# Fitting a small binder to a DUF4148 protein

The surface this binder covers is mostly helical, with small alanines lying among larger hydrophobic and charged side chains, and proline-bearing loops alongside. It belongs to a DUF4148 domain-containing protein from Paraburkholderia. The 84-residue binder meets it mainly through its first and fourth helices.

Target sequence: MQRQSIKTASLSFGVALVVATSAHAAPDYADLACQAEAHSAQAIARDRDAGVSKESELRKIMLESEQMPYETAMRARAELPAFVNGLYGKYANVPATDVYPKYLAYCRGQLAKGRGAQ

Starting binder: MKKLSLLMALFAIAIYLVKGKPKKAMKAAKKAKFEDKEDKKALKKLIKKLIKMIENDDDDDDIFDAAEEIEKFLLKLLKKLEKQ

Folding the sequences together gives this model.
């Protein structure tokens, strides 16, 4: 199961009760993925501020996505290049330290939207 | 800063674990370029443990514990990269 995950979704429901008694929290890998992406966005903004060209950042993203599984690669290719283009254009004046919390809130909003549809 | 590659790999690992595909998470961990090879070895070991427990249909509580160990380790790696 992806979802079957083995019980990851079921586990979240049942584990919430257990966590109240045992201090174990169900794993939240989706939120971890948001954190990893937010750190990536901040790293891109730091590269921008260090003078790395937009084209070089886009090339890094494309090369790394080739090492990713298809579904994850397609998400990265759909979302991260648009964010690079924004960080070098419309949001060029957003300090790198603000990029992490802004992207994290965006990603968590998308995650909450997906969870509501389940 | 050359940490983008590892961050994208950690993203991929997390997504595969969300999707219940720990074998693909293992492939992503094997391809990741860790600065500290002990971190790579530790992560692979944790994912392998989870895979074996699922294949053996181990107790749900033990599977939860193994999955939580992976989550905690991934958070530690993210914090380590944040400090750099």
């Amino acid at each position: 199961m992806q979802r079957q995950s083995i019980k990851t979704a079921s586990l979240s429901f049942g584990v919430a009760l257990v966590v109240a008694t045992s201090a174990h929290a169900a794993p939240d890998y989706a939120d971890l993925a948001c954190q990893a992406e937010a750190h990536s966005a901040q790293a891109i903004a730091r590269d921008r501020d260090a003078g790395v060209s937009k084209e070089s950042e886009l090339r890094k993203i494309m090369l790394e996505s080739e090492q990713m599984p298809y579904e994850t690669a397609m998400r990265a290719r759909a979302e991260l290049p648009a964010f690079v283009n924004g960080l070098y254009g419309k949001y060029a004046n957003v300090p790198a330290t603000d990029v992490y919390p802004k992207y994290l809130a965006y990603c968590r909003g998308q995650l909450a939207k997906g969870r509501g549809a389940q | 800063m050359k940490k983008l590659s590892l961050l994208m790999a950690l993203f991929a690992i997390a997504i595969y674990l969300v999707k219940g595909k720990p074998k693909k998470a293992m492939k992503a961990a094997k391809k990741a370029k860790f600065e500290d090879k002990e971190d790579k070895k530790a992560l692979k070991k944790l994912i392998k443990k989870l895979i074996k427990m699922i294949e053996n249909d181990d107790d749900d509580d033990d599977i939860f514990d193994a999955a939580e160990e992976i989550e905690k380790f991934l958070l530690k790696l993210l914090k380590k990269l944040e400090k750099q």

Every structure here is predicted, and every binding outcome is inferred from those structures rather than measured. Each step mutates the best design so far and is judged against it.

## The edges of the interface

Is A28V with E82G likely to make the binder stickier? Yes, it is predicted to be much stickier, and both mutations stay. Binder Glu82, in helix 4, rested against target His39, which glycine only grazes, while Val28 in helix 2 now brushes target Thr72. The binder shifts, bringing its Met8 onto target Ala76 and breaking its Ser5 hydrogen bond to target Glu64. Better seating may explain the gain, but neither mutation can be credited alone.

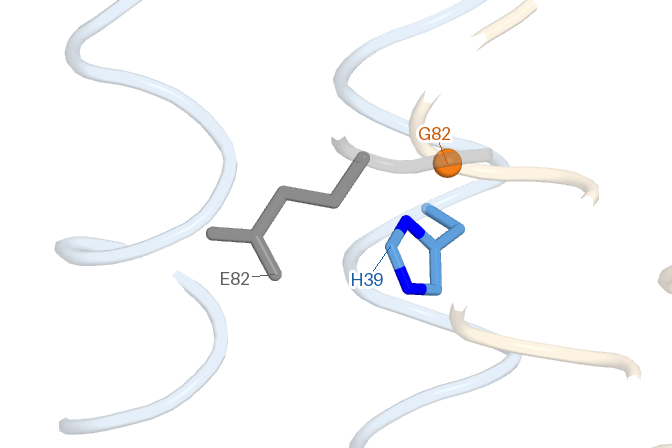
E82G beside target His39, with the old side chain gray, the new one orange and target residues blue. The close-ups each come from a single predicted structure, whose polar contacts are dashed; the text goes by what most predictions agree on, which may be fewer bonds.

Can the K31E variant out-bind the best design so far? Yes, the prediction is that it can, so Glu31 is kept. This helix 2 position lies against target Pro69 before and after. Elsewhere, binder Phe11 gains target Glu79, and binder Tyr16 hydrogen-bonds to target Glu71. The charge reversal may help indirectly, by settling helix 1.

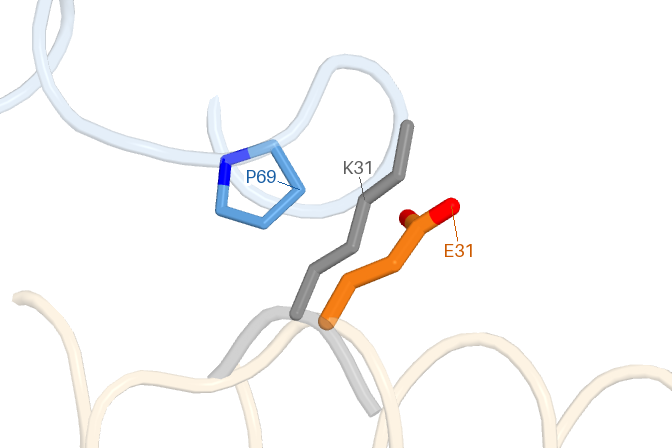
K31E beside target Pro69.

## Helix 1 and its neighbours

Does L4F with I63T damage binding? It does: predicted binding suffers badly. Binder Leu4 sat on target Ser40, whereas phenylalanine reaches target Ala43, Ile44, Ile61, Glu64 and Leu80. Binder position 63 loses a faint touch on target Val18. The ring may be too bulky despite its wider reach, though the threonine could share the blame.

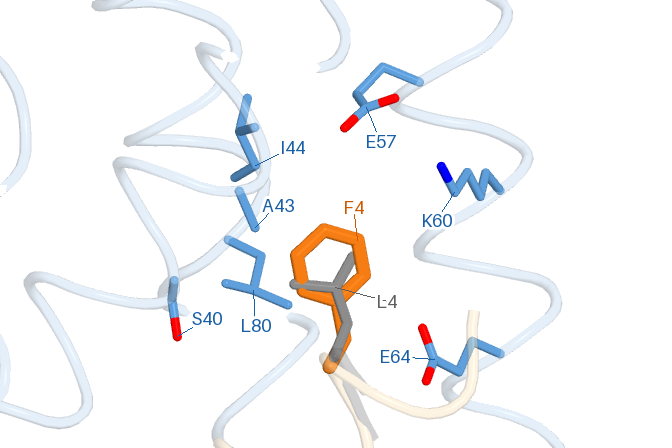
L4F among target Ser40, Ala43, Ile44, Glu64 and Leu80.

What verdict describes the predicted effect of A9S, V18P and L78I together? Decline, and a steep one. Binder position 9 still skims target Thr72, but Pro18 loses target Ala30, and Ile78 trades target His39 for Gln35. Binder Ala14 and Ile15 also leave target Ala33. Proline lacks the backbone hydrogen that a helix needs, so distortion of helix 1 is a plausible cause.

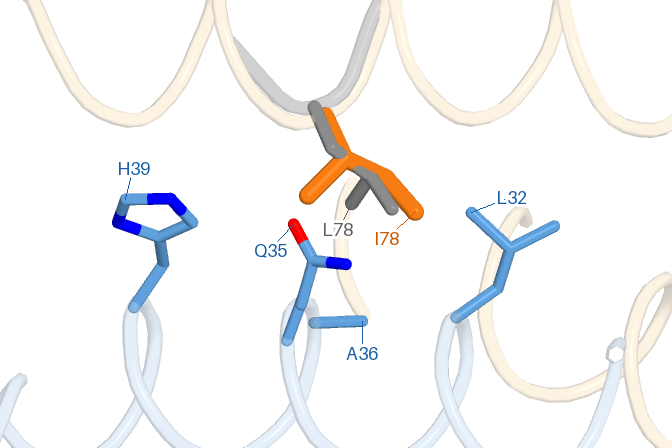
L78I with target Leu32, Gln35, Ala36 and His39.

Could you say whether A9P is a favourable change? No, it is modelled as strongly unfavourable. Binder Ala9 hardly reached target Thr72, and proline presses against both Thr72 and Met68. However, binder Phe11 loses target Glu79, and binder Leu78 loses its backbone hydrogen bond to target His39. A proline within helix 1 probably disturbs more than its local packing repays.

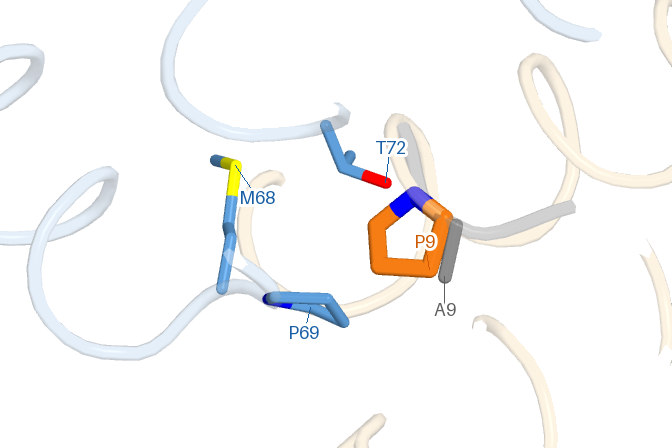
A9P with target Met68, Pro69 and Thr72.

Up, down or flat: where does binding go after S5Y? Down, in the prediction. Binder Ser5 lay against target Met68, and tyrosine keeps that contact while adding target Glu64. The contacts do not explain the loss, although a large ring may fit poorly where serine sufficed.

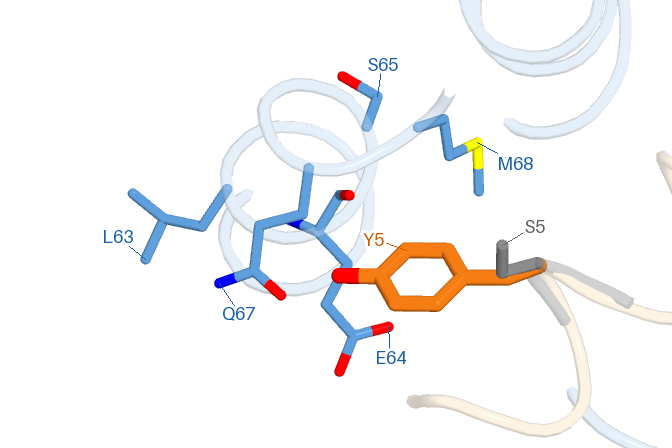
S5Y near target Glu64, Gln67 and Met68.

## Along the target from Pro27 to Ser40

Is A67E with Q84E likely to make the binder stickier? No, likely less sticky. In helix 4, Glu67 keeps alanine's backbone hydrogen bond to target Tyr29 and adds contact with target Pro27. At the binder's tail, position 84 loses its backbone hydrogen bond to target Arg46. The binder also shifts, and its Glu71 leaves target Tyr29, so either mutation could be responsible.

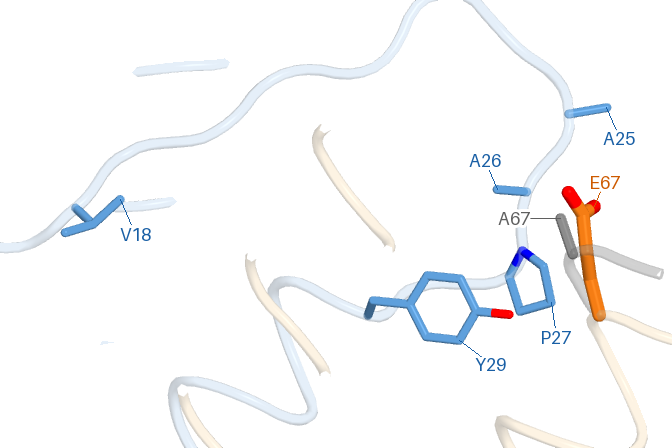
A67E near target Ala26, Pro27 and Tyr29.

Can the E71D variant out-bind the best design so far? No, it is predicted to fall far short. Binder Glu71 lay along target Pro27, Tyr29 and Leu32 and hydrogen-bonded to the backbone of target Asp28. Aspartate retains only Pro27. It has the same charge but is a carbon shorter, which suggests that reach matters here.

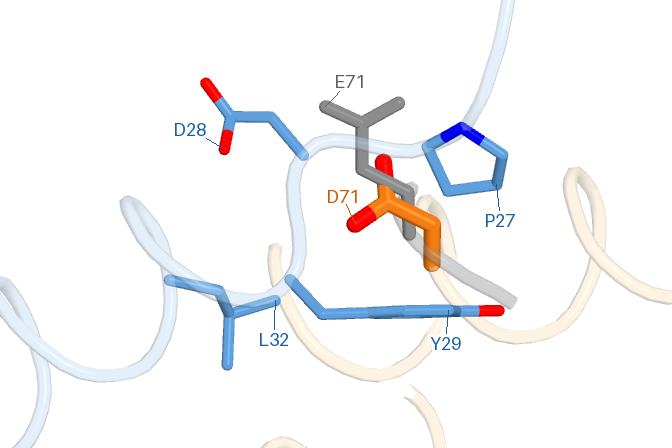
E71D with target Pro27, Asp28, Tyr29 and Leu32.

Does L4M with L7F harm binding? It does, and the computed loss is large. Binder Met4 keeps target Ser40 and extends to Ile44 and Leu80, while binder Phe7 keeps target His39 but loses Ser40. Binder Leu78 also comes off target Leu32. The new side chains may upset how helices 1 and 4 share this surface.

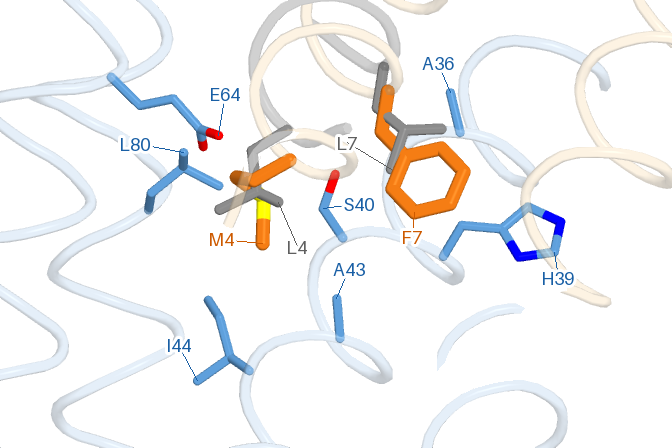
L4M and L7F near target His39, Ser40, Ile44 and Leu80.

What is E71V expected to bring for binding? Decline, by a wide margin. Valine still meets target Pro27 and Tyr29, but it misses Leu32, and its side chain cannot hydrogen-bond to the Asp28 backbone. Together with the aspartate result, this suggests that the binder needs both length and a hydrogen-bond acceptor here.

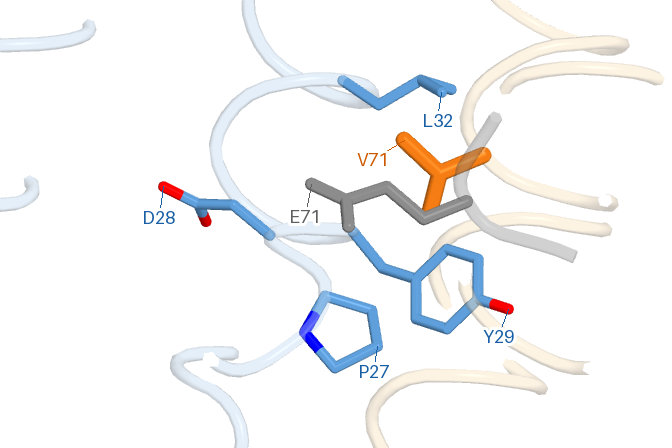
E71V with target Pro27, Asp28, Tyr29 and Leu32.

Would you call L7I with F64K favourable? No, the prediction is highly unfavourable. Binder Ile7 keeps target His39 and Ser40 and adds Ala36. In helix 4, Phe64 covered target Val18, Val19, His24, Ala26 and Pro27, whereas lysine finds no lasting contact. The binder moves, and helix 1 loses packing at target Ala30 and Ala33. Replacing a ring with a charge on a largely nonpolar patch is a likely cause, though it is not tested alone.

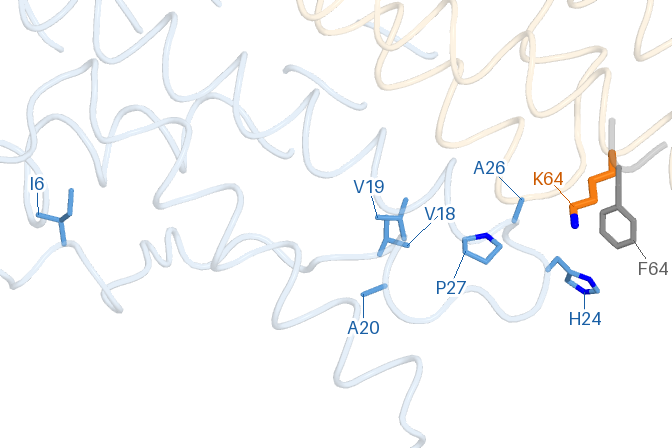
F64K near target Val18, Val19, His24, Ala26 and Pro27.

Is binding up, down or flat after A32F with A67I? Far down, as modelled. Binder Ala32, in a loop, had no stable target contact, and binder Ala67 made a backbone hydrogen bond to target Tyr29. The variant cannot be placed reliably on the target, so its contacts are unknown. Crowding at position 67 is only a guess.

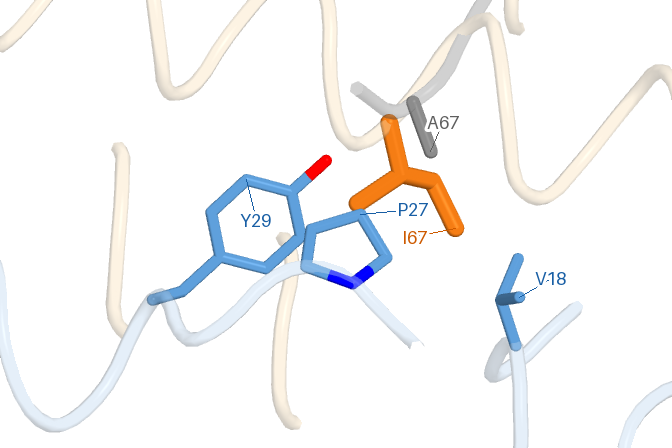
A67I, with the variant laid onto the earlier design's pose, near target Val18, Pro27 and Tyr29.

## Around target Ala30, Glu71 and Arg75

Are V18H, K24R and I54Q together likely to make the binder stickier? Yes, likely stickier, and all are carried forward. In helix 2, Lys24 had no settled target partner, but arginine forms a salt bridge with target Glu71. Binder His18 keeps target Ala30 while losing Tyr29, and position 54 in helix 3 gives up a slight touch on target Gly14. The new charge pair is an appealing explanation, but this step does not isolate it.

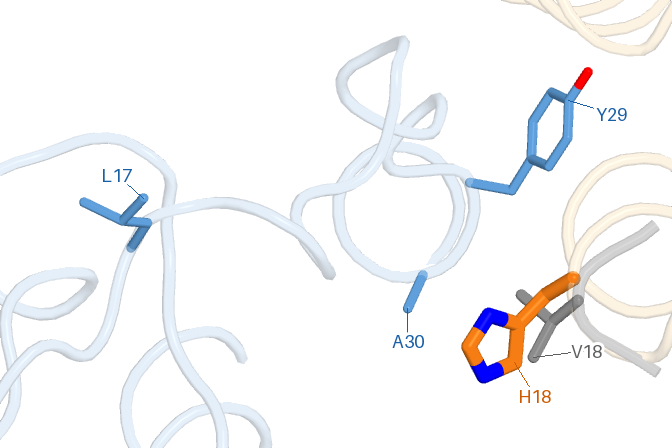
V18H with target Leu17, Tyr29 and Ala30.

Can a variant with M1S and A12V out-bind the best design so far? Yes, it is expected to, and both mutations stay. Binder Met1 only brushed target Lys60 and Glu64, whereas Ser1 makes a backbone hydrogen bond to Glu64. In helix 1, Val12 turns alanine's glancing contact with target Arg75 into packing, plausibly along arginine's nonpolar stem. Either gain may outweigh binder Leu7 leaving target Ser40.

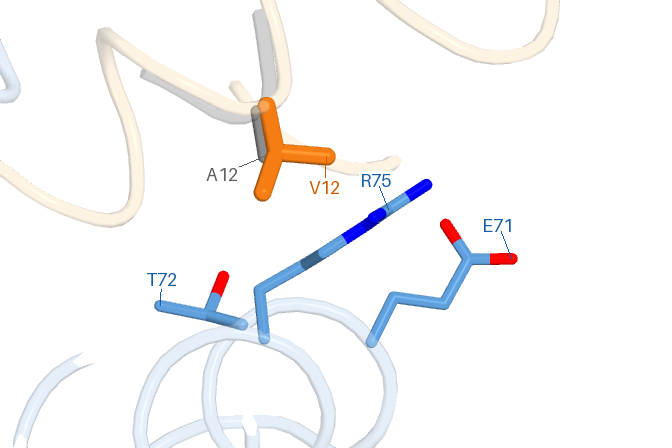
A12V with target Glu71, Thr72 and Arg75.

## The flanks of helices 1 and 4

Do L4N, A9H and E68L together damage binding? They do, and the predicted damage is severe. Binder Asn4 loses leucine's seat on target Ser40. Binder His9 spreads over target Met68, Pro69 and Thr72, and binder Leu68 settles on target Pro27. Meanwhile, binder Ser5 and Leu78 leave target Met68 and Leu32, respectively. Lost hydrophobic packing at position 4 or crowding at position 9 could account for this.

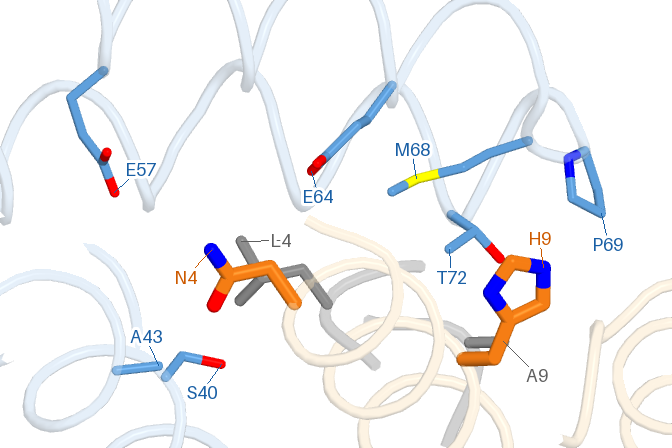
L4N and A9H near target Ser40, Met68, Pro69 and Thr72.

Which word sums up the predicted effect of E68H with L75K? None, or nearly so, and the pair is not kept. Binder Glu68 skimmed target His24 and Pro27, while histidine rests on Ala25 and Pro27 and hydrogen-bonds to the Ala25 backbone. Binder Lys75 meets target Leu32 as leucine did, presumably through its carbon chain. The effects may each be small, or they may cancel.

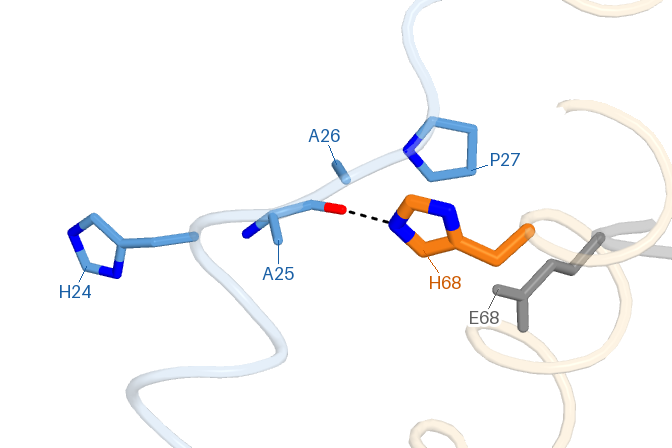
E68H with target His24, Ala25, Ala26 and Pro27.

May I ask whether L78I alone is favourable? It is roughly neutral in the prediction, so Leu78 stays. Isoleucine keeps target Leu32 and Ala36 and gains Gln35, giving up the packing and backbone hydrogen bond at His39. This tolerance suggests that the earlier decline with A9S and V18P arose in helix 1, although the surrounding design has since changed.

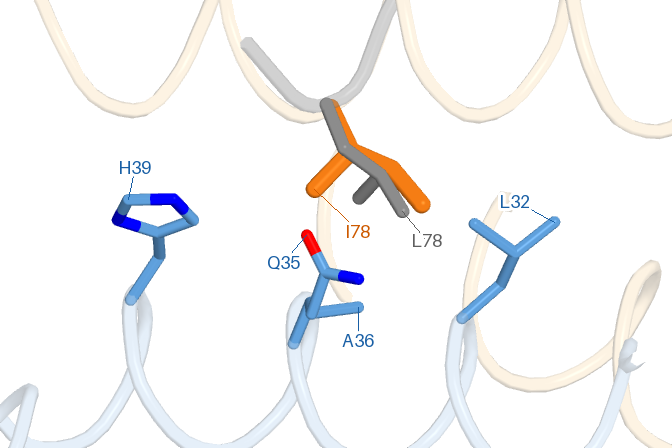
L78I with target Leu32, Gln35, Ala36 and His39.

Up, down or flat: what follows D60P with L78I? Computed binding is about flat, and neither mutation is kept. Binder Ile78 again exchanges target His39 for Gln35, and binder position 60 has no persistent target contact before or after. It lies early in helix 4, where proline is probably easier to accommodate than in mid-helix.

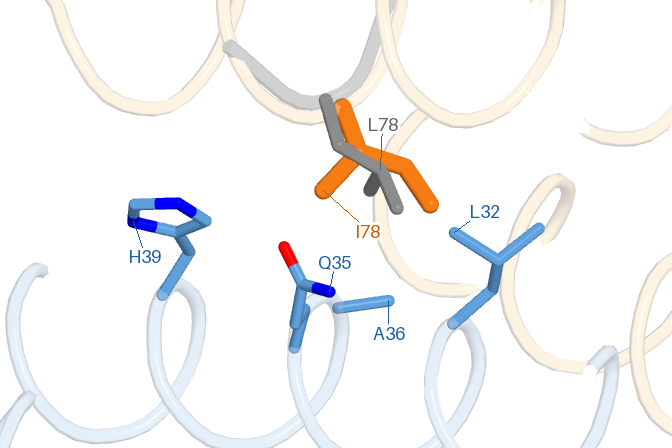
L78I beside target Leu32, Gln35, Ala36 and His39.

## The interface as a whole

The best design overall carries M1S, A12V, V18H, K24R, A28V, K31E, I54Q and E82G. It is predicted to bind far better than the starting binder, and its interface is modelled with confidence.

Final binder: SKKLSLLMALFVIAIYLHKGKPKRAMKVAKEAKFEDKEDKKALKKLIKKLIKMQENDDDDDDIFDAAEEIEKFLLKLLKKLGKQ

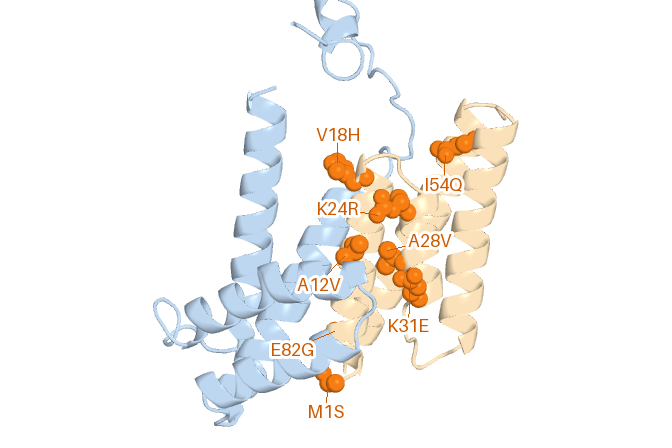
The final complex, with the target pale blue, the binder pale orange and side chains that differ from the start as orange spheres.

So what does this target want? The predictions favour a hydrophobic face on binder helix 1, with Leu4 and Leu7 at target Ser40 and His39, Met8 at target Ala76 and Leu80, and Phe11, Ala14 and Ile15 around target Ala33. On helix 4, Leu74, Leu75 and Leu78 gather around target Leu32, and isoleucine is tolerated at 78. The clearest polar preference is binder Glu71, which is long enough to hydrogen-bond to the target's Asp28 backbone.

At the edges, the predictions favour glutamate at binder position 31. Arg24 facing target Glu71, Val12 against target Arg75, Ser1 by target Glu64 and the Val28 and Gly82 pair also belong to improved designs, though none is tested alone.

They argue against proline within helix 1, tyrosine at binder position 5 and shorter side chains at 71. With less certainty, because the mutations came in combinations, they favour keeping binder Leu4, Leu7, Phe64 and the small Ala67. Several larger side chains touch more of the target in designs predicted to bind worse, so added contact alone is a poor guide.